The starting design is a 70-residue minibinder modelled against CbiO, a cobalt import ATP-binding protein from Gammaproteobacteria.

Target sequence: MTIALELKQLTKTYPGGVQALRGIDLQVEAGDFYALLGPNGAGKSTTIGIISSLVNKTSGQVNVFGYDLQKDVVNAKRQLGLVPQEFNFNPFETVQQIVVNQAGYYGVERKEAVIRSEKYLKQLDLWEKRGERARMLSGGMKRRLMIARALMHEPKLLILDEPTAGGRYRTSPLDVGLPQGFER

Starting binder: PDHEIDIYEAPDGNTIVETVADTMVEGLLVALELIAEGVVPKPVILRIRKIPAPPGGRPRYRVRMKVWPQ

In silico complex, binder last:
């Protein structure tokens, strides 16, 4: 049985003595595709930061599909896609440039990256905007673009940090009709 | 799309939310919307598994949401 994500006694103590993680254990079994849709909260944001290599753990182990995230970072990160809470792409690049360039960083050949960009941009309702600059997108469309980018190397595990912060995905300007909850 | 949503309680008391989608991405977006609407409490462990295509059809995807262990 393959474990998609494993945390073993994961700790984090920040300078000043704040213990954000006190020895957490977690196992997520492998499947065709997994997503961790993390809630808000300091401890869980710290966990996502450690998995994304934005935060250094204090102790413990993080394994992604059996690969230790520190000792075999290349293999671990190949299976992992991250969707951060805040937008972190160059807003002057076009939608298609952003996702194709991301695939290139993972060694995907450009011809294949272009094929994948069409697939994922169509599935996320961004294909008609593929030549537009990212800064021109609504917040909802930018969140969809973050997902498209994270999928370009075709990871088997996706982690979304506070995926509903600042709104809902169905409130994208490309979606016809907003859910009533967004009009409060 | 055709998103019949099944919500049931497993024998261990955990809530399971399942649906079927045409693509993995559609399944992910449905799960995100259910969480945004409050139908599915957070945290969520989402599993999307390909369902083999019937003869002459295309594959579908089973989407299962389980509350992240408390």
């Amino acid at each position: 049985m393959t474990i998609a994500l494993e945390l073993k006694q994961l700790t984090k103590t920040y300078p000043g003595g704040v213990q954000a993680l006190r020895g957490i254990d977690l196992q997520v079994e492998a499947g065709d595709f997994y997503a961790l849709l993390g809630p808000n909260g300091a401890g869980k944001s710290t966990t996502i930061g450690i998995i994304s290599s934005l935060v250094n753990k204090t102790s413990g182990q993080v394994n992604v599909f059996g690969y230790d995230l520190q000792k075999d970072v290349v293999n671990a990160k190949r299976q992992l896609g991250l969707v951060p809470q805040e937008f972190n792409f160059n807003p002057f690049e076009t939608v298609q440039q952003i996702v194709v360039n991301q695939a290139g960083y993972y060694g995907v050949e450009r011809k294949e990256a272009v094929i994948r960009s069409e697939k994922y941009l169509k599935q996320l309702d961004l294909w008609e905007k593929r030549g537009e600059r990212a800064r021109m997108l609504s917040g909802g469309m930018k969140r969809r673009l973050m997902i498209a980018r994270a999928l370009m190397h075709e990871p088997k595990l996706l982690i979304l940090d506070e995926p509903t912060a600042g709104g809902r995905y169905r409130t994208s300007p490309l979606d016809v009709g907003l859910p009533q909850g967004f009009e409060r | 799309p055709d998103h019949e949503i099944d919500i049931y309680e497993a024998p261990d008391g955990n809530t399971i939310v399942e649906t079927v989608a045409d693509t993995m991405v559609e399944g992910l977006l449905v799960a995100l919307e259910l969480i945004a609407e409050g139908v599915v409490p957070k945290p969520v462990i989402l599993r999307i598994r390909k369902i083999p295509a019937p003869p002459g059809g295309r594959p579908r995807y089973r989407v299962r949401m389980k509350v992240w262990p408390q």

The binder holds on in two ways. Its third strand pairs with a target strand, with Val44, Leu46 and Ile48 making backbone hydrogen bonds to the target's Leu37, Ala35 and Phe33. Alongside, its first helix lays Met24, Val25, Leu29 and Leu32 on a largely hydrophobic surface.

All structures and effects here are computed predictions, not measurements. Each step makes swaps in the binder's parent sequence, the best design so far.

## Positions 25 and 33

What do valine 25 to tyrosine and glutamate 33 to aspartate do together? Predicted binding is weaker. In the helix, Tyr25 trades the target's Leu124 for Leu151, while Asp33 keeps a hydrogen bond to the target's Arg170 backbone and adds one to Tyr169. The ring may fit poorly where valine sat, but neither swap is tested alone.

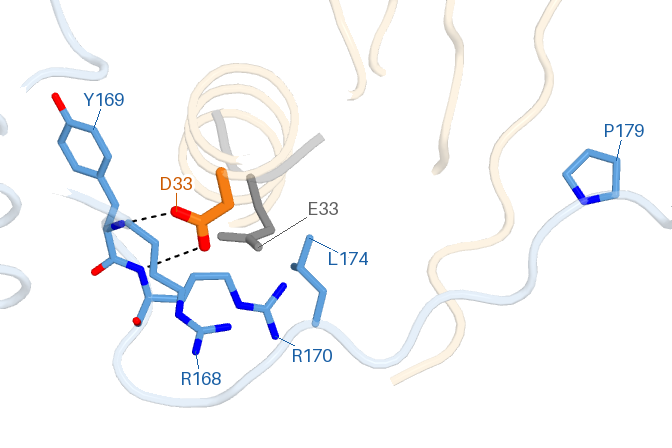
Glutamate 33 to aspartate near the target's Arg168, Tyr169 and Arg170, with the old side chain gray, the new one orange and target residues blue. Here and below, any dashes link polar atoms that lie close in one sampled model; the text counts only contacts that most of the models share.

## Positions 10 and 45

How about alanine 10 to threonine with isoleucine 45 to glycine? Predicted binding hardly moves. Position 10 has no steady target contact either way. Glycine gives up the strand's packing on the target's Val28, Tyr34 and Leu36, but new backbone bonds from the binder's N-terminus to the target's Asp175 may compensate.

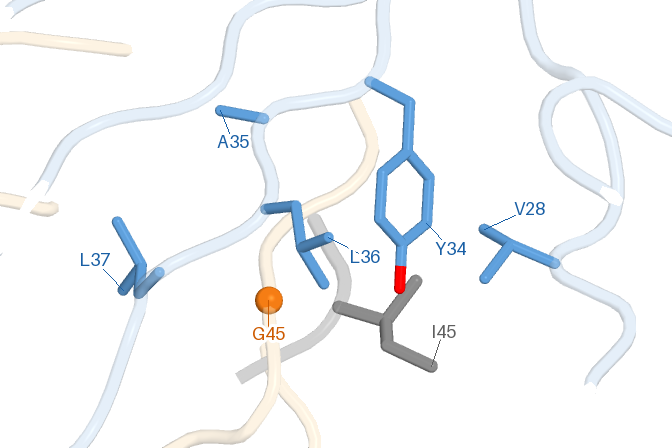
Isoleucine 45 to glycine, with the target's Val28, Tyr34 and Leu36.

## Position 39

Does valine 39 to arginine matter? The modelled binding stays about level. Valine in this loop has no lasting target contact, and arginine only brushes the target's Leu174 and Val176, so the new charge finds no partner.

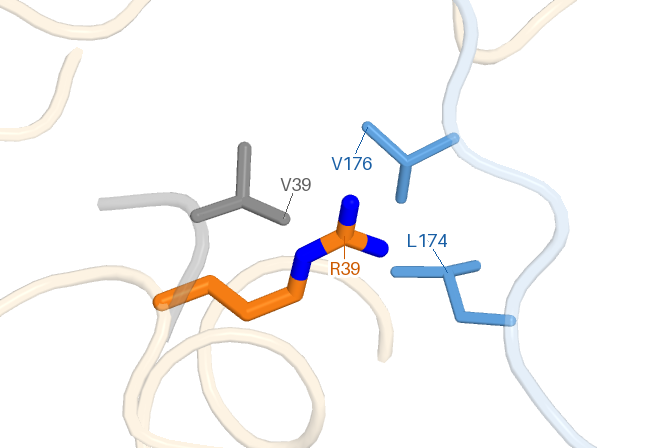
Valine 39 to arginine, with the target's Leu174 and Val176.

## Position 42

What about lysine 42 to arginine? Predicted binding is essentially unchanged. Both long, positive side chains reach from this loop to rest on the target's Pro39 and hydrogen-bond to Thr164, apparently doing the same job.

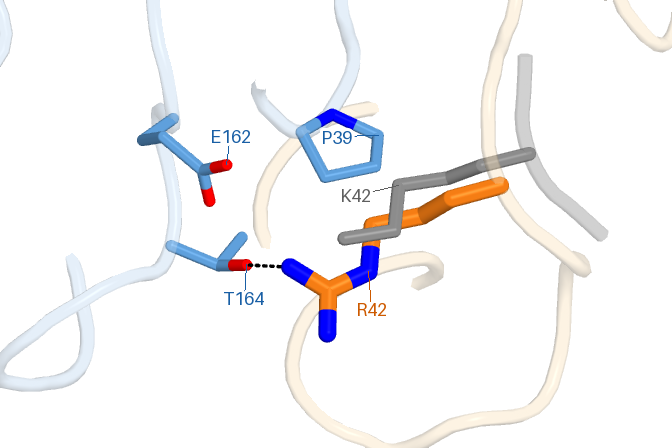
Lysine 42 to arginine, with the target's Pro39, Glu162 and Thr164.

## Positions 29 and 32

What follows from leucine 29 to tyrosine and leucine 32 to phenylalanine? Predicted binding is far weaker, and the binder can no longer be placed reliably. In the parent, Leu29 meets the target's Leu124 and Tyr169, while Leu32 sits against Leu37, Leu160, Pro163 and Tyr169. Two rigid rings may be too bulky for this helix face.

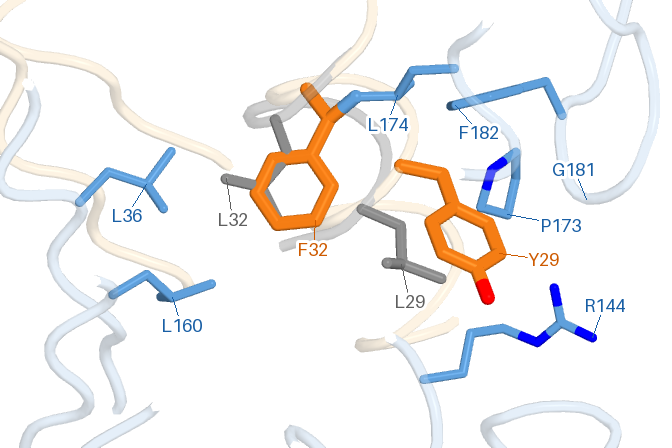
Leucine 29 to tyrosine and leucine 32 to phenylalanine, with target residues including Leu36, Arg144 and Leu160.

## Positions 29 and 33

And leucine 29 to valine with glutamate 33 to asparagine? Expected binding is much the same. Val29 leaves the target's Leu124 and Tyr169 for Thr171, and Asn33 bonds to the backbone of Tyr169 instead of Arg170. These shorter side chains seem to find adequate substitute contacts.

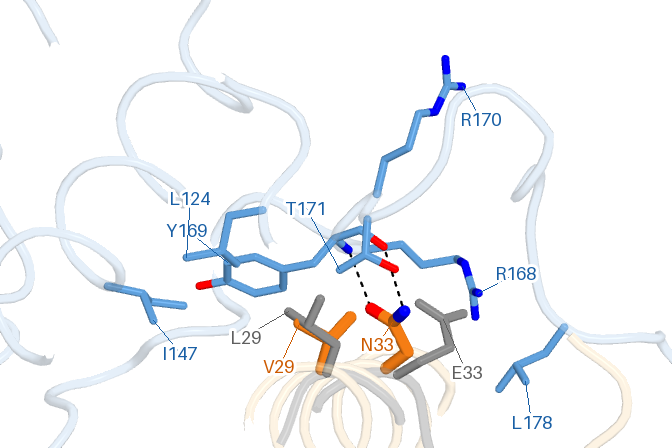
Leucine 29 to valine and glutamate 33 to asparagine, with the target's Leu124, Tyr169, Arg170 and Thr171.

## Positions 23 and 48

What comes of threonine 23 to serine plus isoleucine 48 to phenylalanine? Predicted binding is stronger, and this becomes the parent sequence. Position 23 only grazes the target's Gln123 before and after. Phe48 keeps the packing and backbone bond with the target's Phe33 and adds a backbone bond to Asp32. An aromatic neighbour plausibly suits Phe33, though the credit belongs to the pair of swaps.

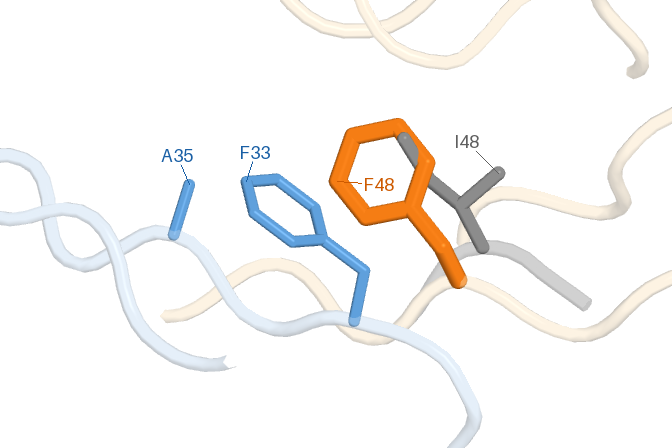
Isoleucine 48 to phenylalanine, with the target's Phe33 and Ala35.

## Position 50

How does lysine 50 to tyrosine fare? Predicted binding drops sharply. The backbone bond to the target's Asp32 survives at this end of the strand, but the packing against it goes. Losing a positive charge beside an acidic residue may contribute, although the contacts hardly explain so large a fall.

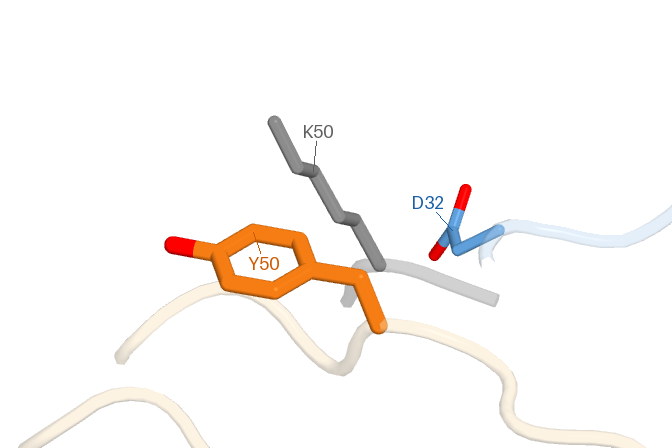
Lysine 50 to tyrosine, with the target's Asp32.

## Positions 48 and 49

What happens with phenylalanine 48 to tryptophan and arginine 49 to tryptophan? The pair weakens predicted binding. Trp48 spreads onto the target's Tyr34 and Ala35 but loses the backbone bond to Asp32, which Trp49 now leans on. The binder's Leu28, Leu32 and Ile35 each lose a contact, suggesting that extra bulk on the strand unsettles the helix.

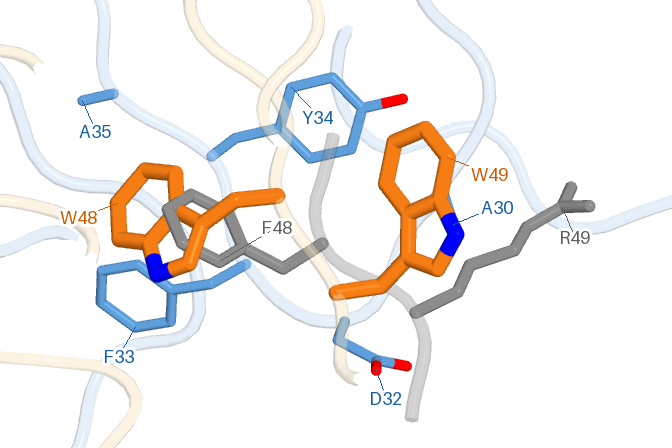
Phenylalanine 48 and arginine 49, each to tryptophan, with the target's Ala30 and Asp32 through Ala35.

## Positions 28 and 42

What is the effect of leucine 28 to tyrosine with lysine 42 to leucine? Predicted binding is much weaker, with no dependable docking arrangement. The parent's Leu28 rests on the target's Ile147, and its Lys42 hydrogen-bonds to Asn40. Crowding at the helix, loss of that polar link, or both could be responsible.

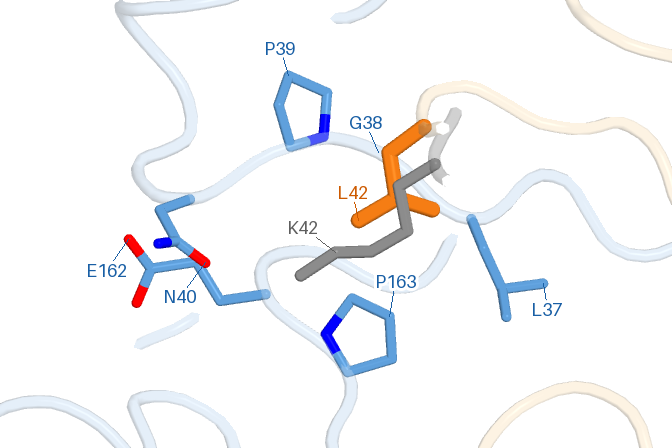
Lysine 42 to leucine, with the target's Pro39, Asn40 and Glu162.

## Positions 47 and 69

Where do arginine 47 to threonine and proline 69 to serine lead? Modelled binding is weaker. Thr47 still touches the target's Tyr34, but Ser69 lets go of Leu26, and the binder's neighbouring Trp68 loses the target's Leu5. A looser hydrophobic tail is one possible cause.

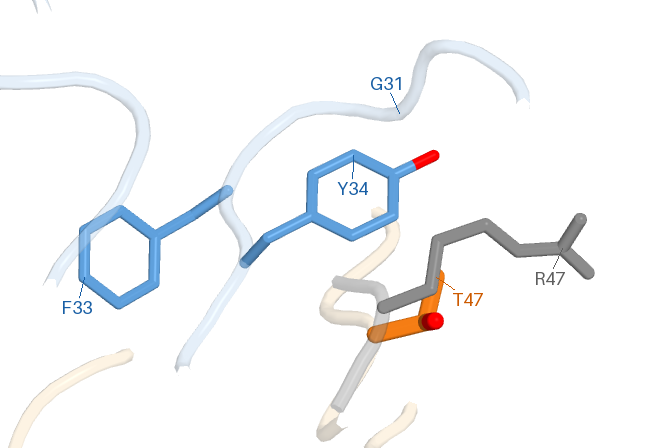
Arginine 47 to threonine, with the target's Gly31, Phe33 and Tyr34.

## Position 46

What does leucine 46 to methionine bring? Predicted binding is far stronger, and the swap joins the parent sequence. Met46 keeps the backbone bond to the target's Ala35 and the packing on Ala35 and Leu37, and also reaches Leu36. Its flexible, unbranched chain probably fits better at the centre of the paired strand. Elsewhere, the binder's Ile7, Val25 and Leu34 gain contacts, while Leu28 and Val44 lose some.

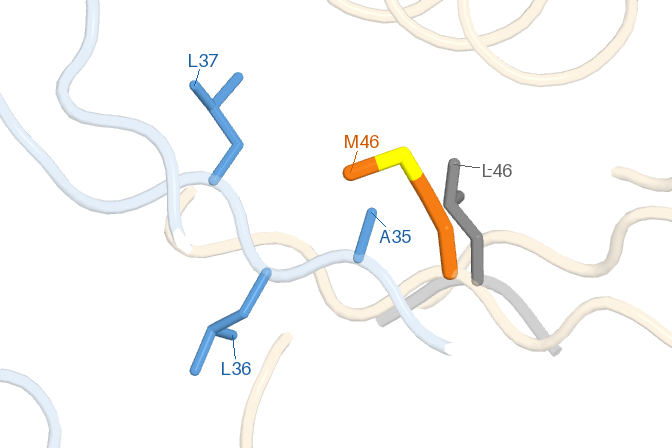
Leucine 46 to methionine, with the target's Ala35, Leu36 and Leu37.

## Positions 2 and 30

Do aspartate 2 to glutamate and valine 30 to isoleucine make a difference? Predicted binding holds roughly steady. Glu2 no longer sits near the like charge of the target's Asp175, while Ile30 loses valine's contact with Leu174. The effects may cancel, or both may be minor.

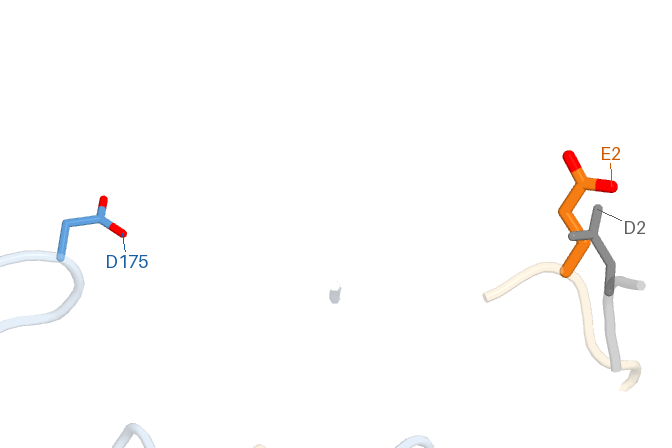
Aspartate 2 to glutamate, with the target's Asp175.

## Position 44

What about valine 44 to tyrosine? The computed binding is much weaker. Tyr44 retains the backbone bond to the target's Leu37 and even adds packing on Leu26. However, the binder's Ile7, Met24 and Leu34 lose contacts, so making room for the ring may shift the wider interface.

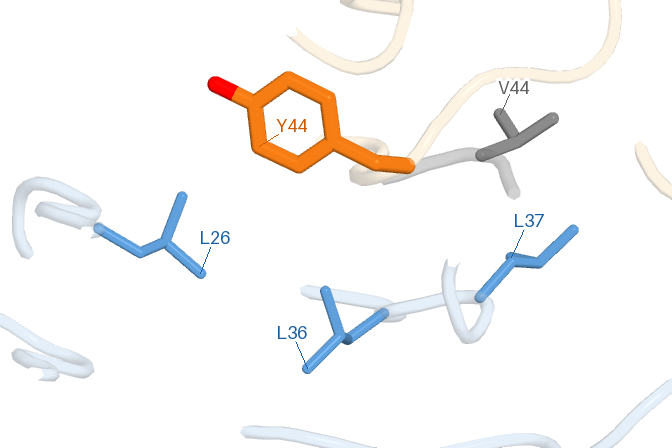
Valine 44 to tyrosine, with the target's Leu26, Leu36 and Leu37.

## Positions 28 and 64

How do leucine 28 to phenylalanine and arginine 64 to lysine play out? Predicted binding falls steeply. Phe28 presses on the target's Ala35, Ile147, Leu158 and Leu160, a patch leucine only skims, but the binder's Met24 and Ile35 lose packing. Lys64 also drops arginine's salt bridge to the target's Glu29. Both rings tried at 28 accompany large losses, hinting at limited room, though neither is tested alone.

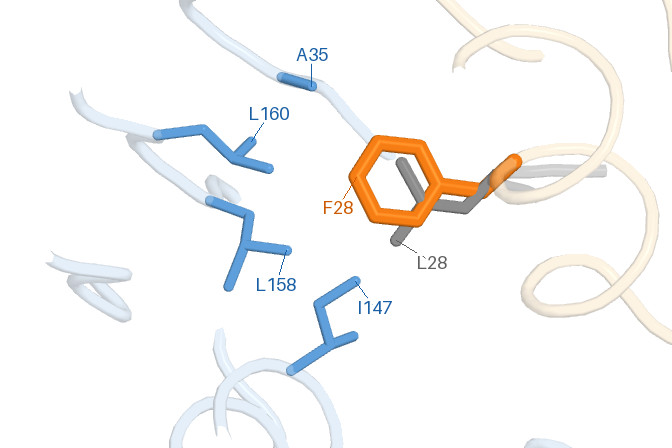
Leucine 28 to phenylalanine, with the target's Ala35, Ile147, Leu158 and Leu160.

## Position 39 again

What does valine 39 to leucine do? It makes predicted binding weaker. In this parent Val39 touches the target's Phe182, a contact leucine fails to keep, and the binder's Ile7, Met24 and Leu34 also lose packing. Arginine may have been tolerated earlier because valine had no steady contact to lose then.

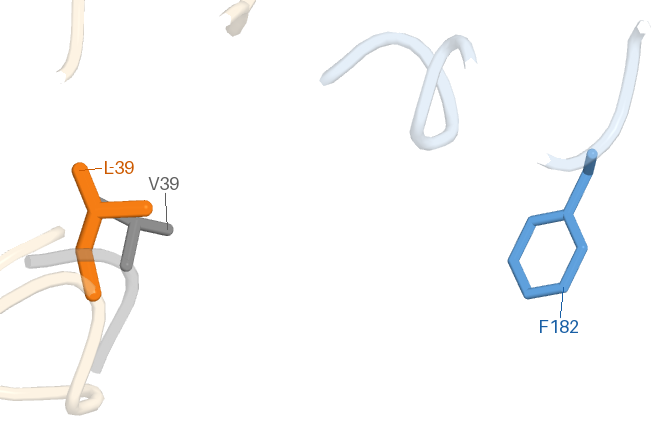
Valine 39 to leucine, with the target's Phe182.

## Positions 4 and 33

What results from glutamate 4 to glycine with glutamate 33 to aspartate? There is little change in predicted binding. Position 4 stays clear of the target, and Asp33 gives up a salt bridge to the target's Arg168 for a glancing touch on Leu174. That bridge seems dispensable, which also points tentatively to Tyr25 as the cause of the first step's loss.

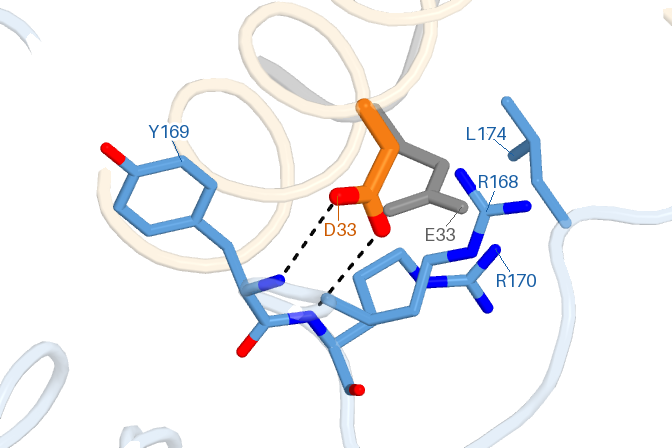
Glutamate 33 to aspartate, with the target's Arg168, Tyr169, Arg170 and Leu174.

## What this target wants

The best design carries threonine 23 to serine, leucine 46 to methionine and isoleucine 48 to phenylalanine. Its interface is modelled with confidence, and its predicted binding is far stronger than at the start.

Final binder: PDHEIDIYEAPDGNTIVETVADSMVEGLLVALELIAEGVVPKPVIMRFRKIPAPPGGRPRYRVRMKVWPQ

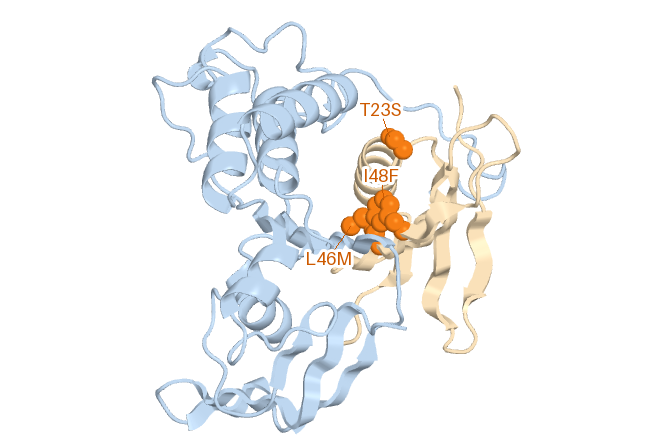
The final complex, with the target pale blue, the binder pale orange and side chains that differ from the start as orange spheres.

The predictions favor a binder strand paired along the target's Asp32 to Leu37, with compact valine at 44, flexible methionine at 46, phenylalanine at 48 (tested alongside Ser23) and lysine at 50. On the helix, they favor aliphatic side chains at 24, 25, 28, 29 and 32, facing the target's Leu124, Leu151, Leu160 and their neighbours.

Around this core, the best model keeps the binder's Val39 on the target's Phe182, its Trp68 and Pro69 on Leu26, and salt bridges from Arg47, Arg49 and Arg64 to the target's Glu29. Binder position 42 accepts lysine or arginine, and 33 tolerates several polar residues.

The main thing to avoid is misplaced bulk. Every design with a new ring at binder position 25, 28, 29, 32, 44 or 50, or tryptophans at 48 and 49, has weaker predicted binding, even when the ring itself gains contacts.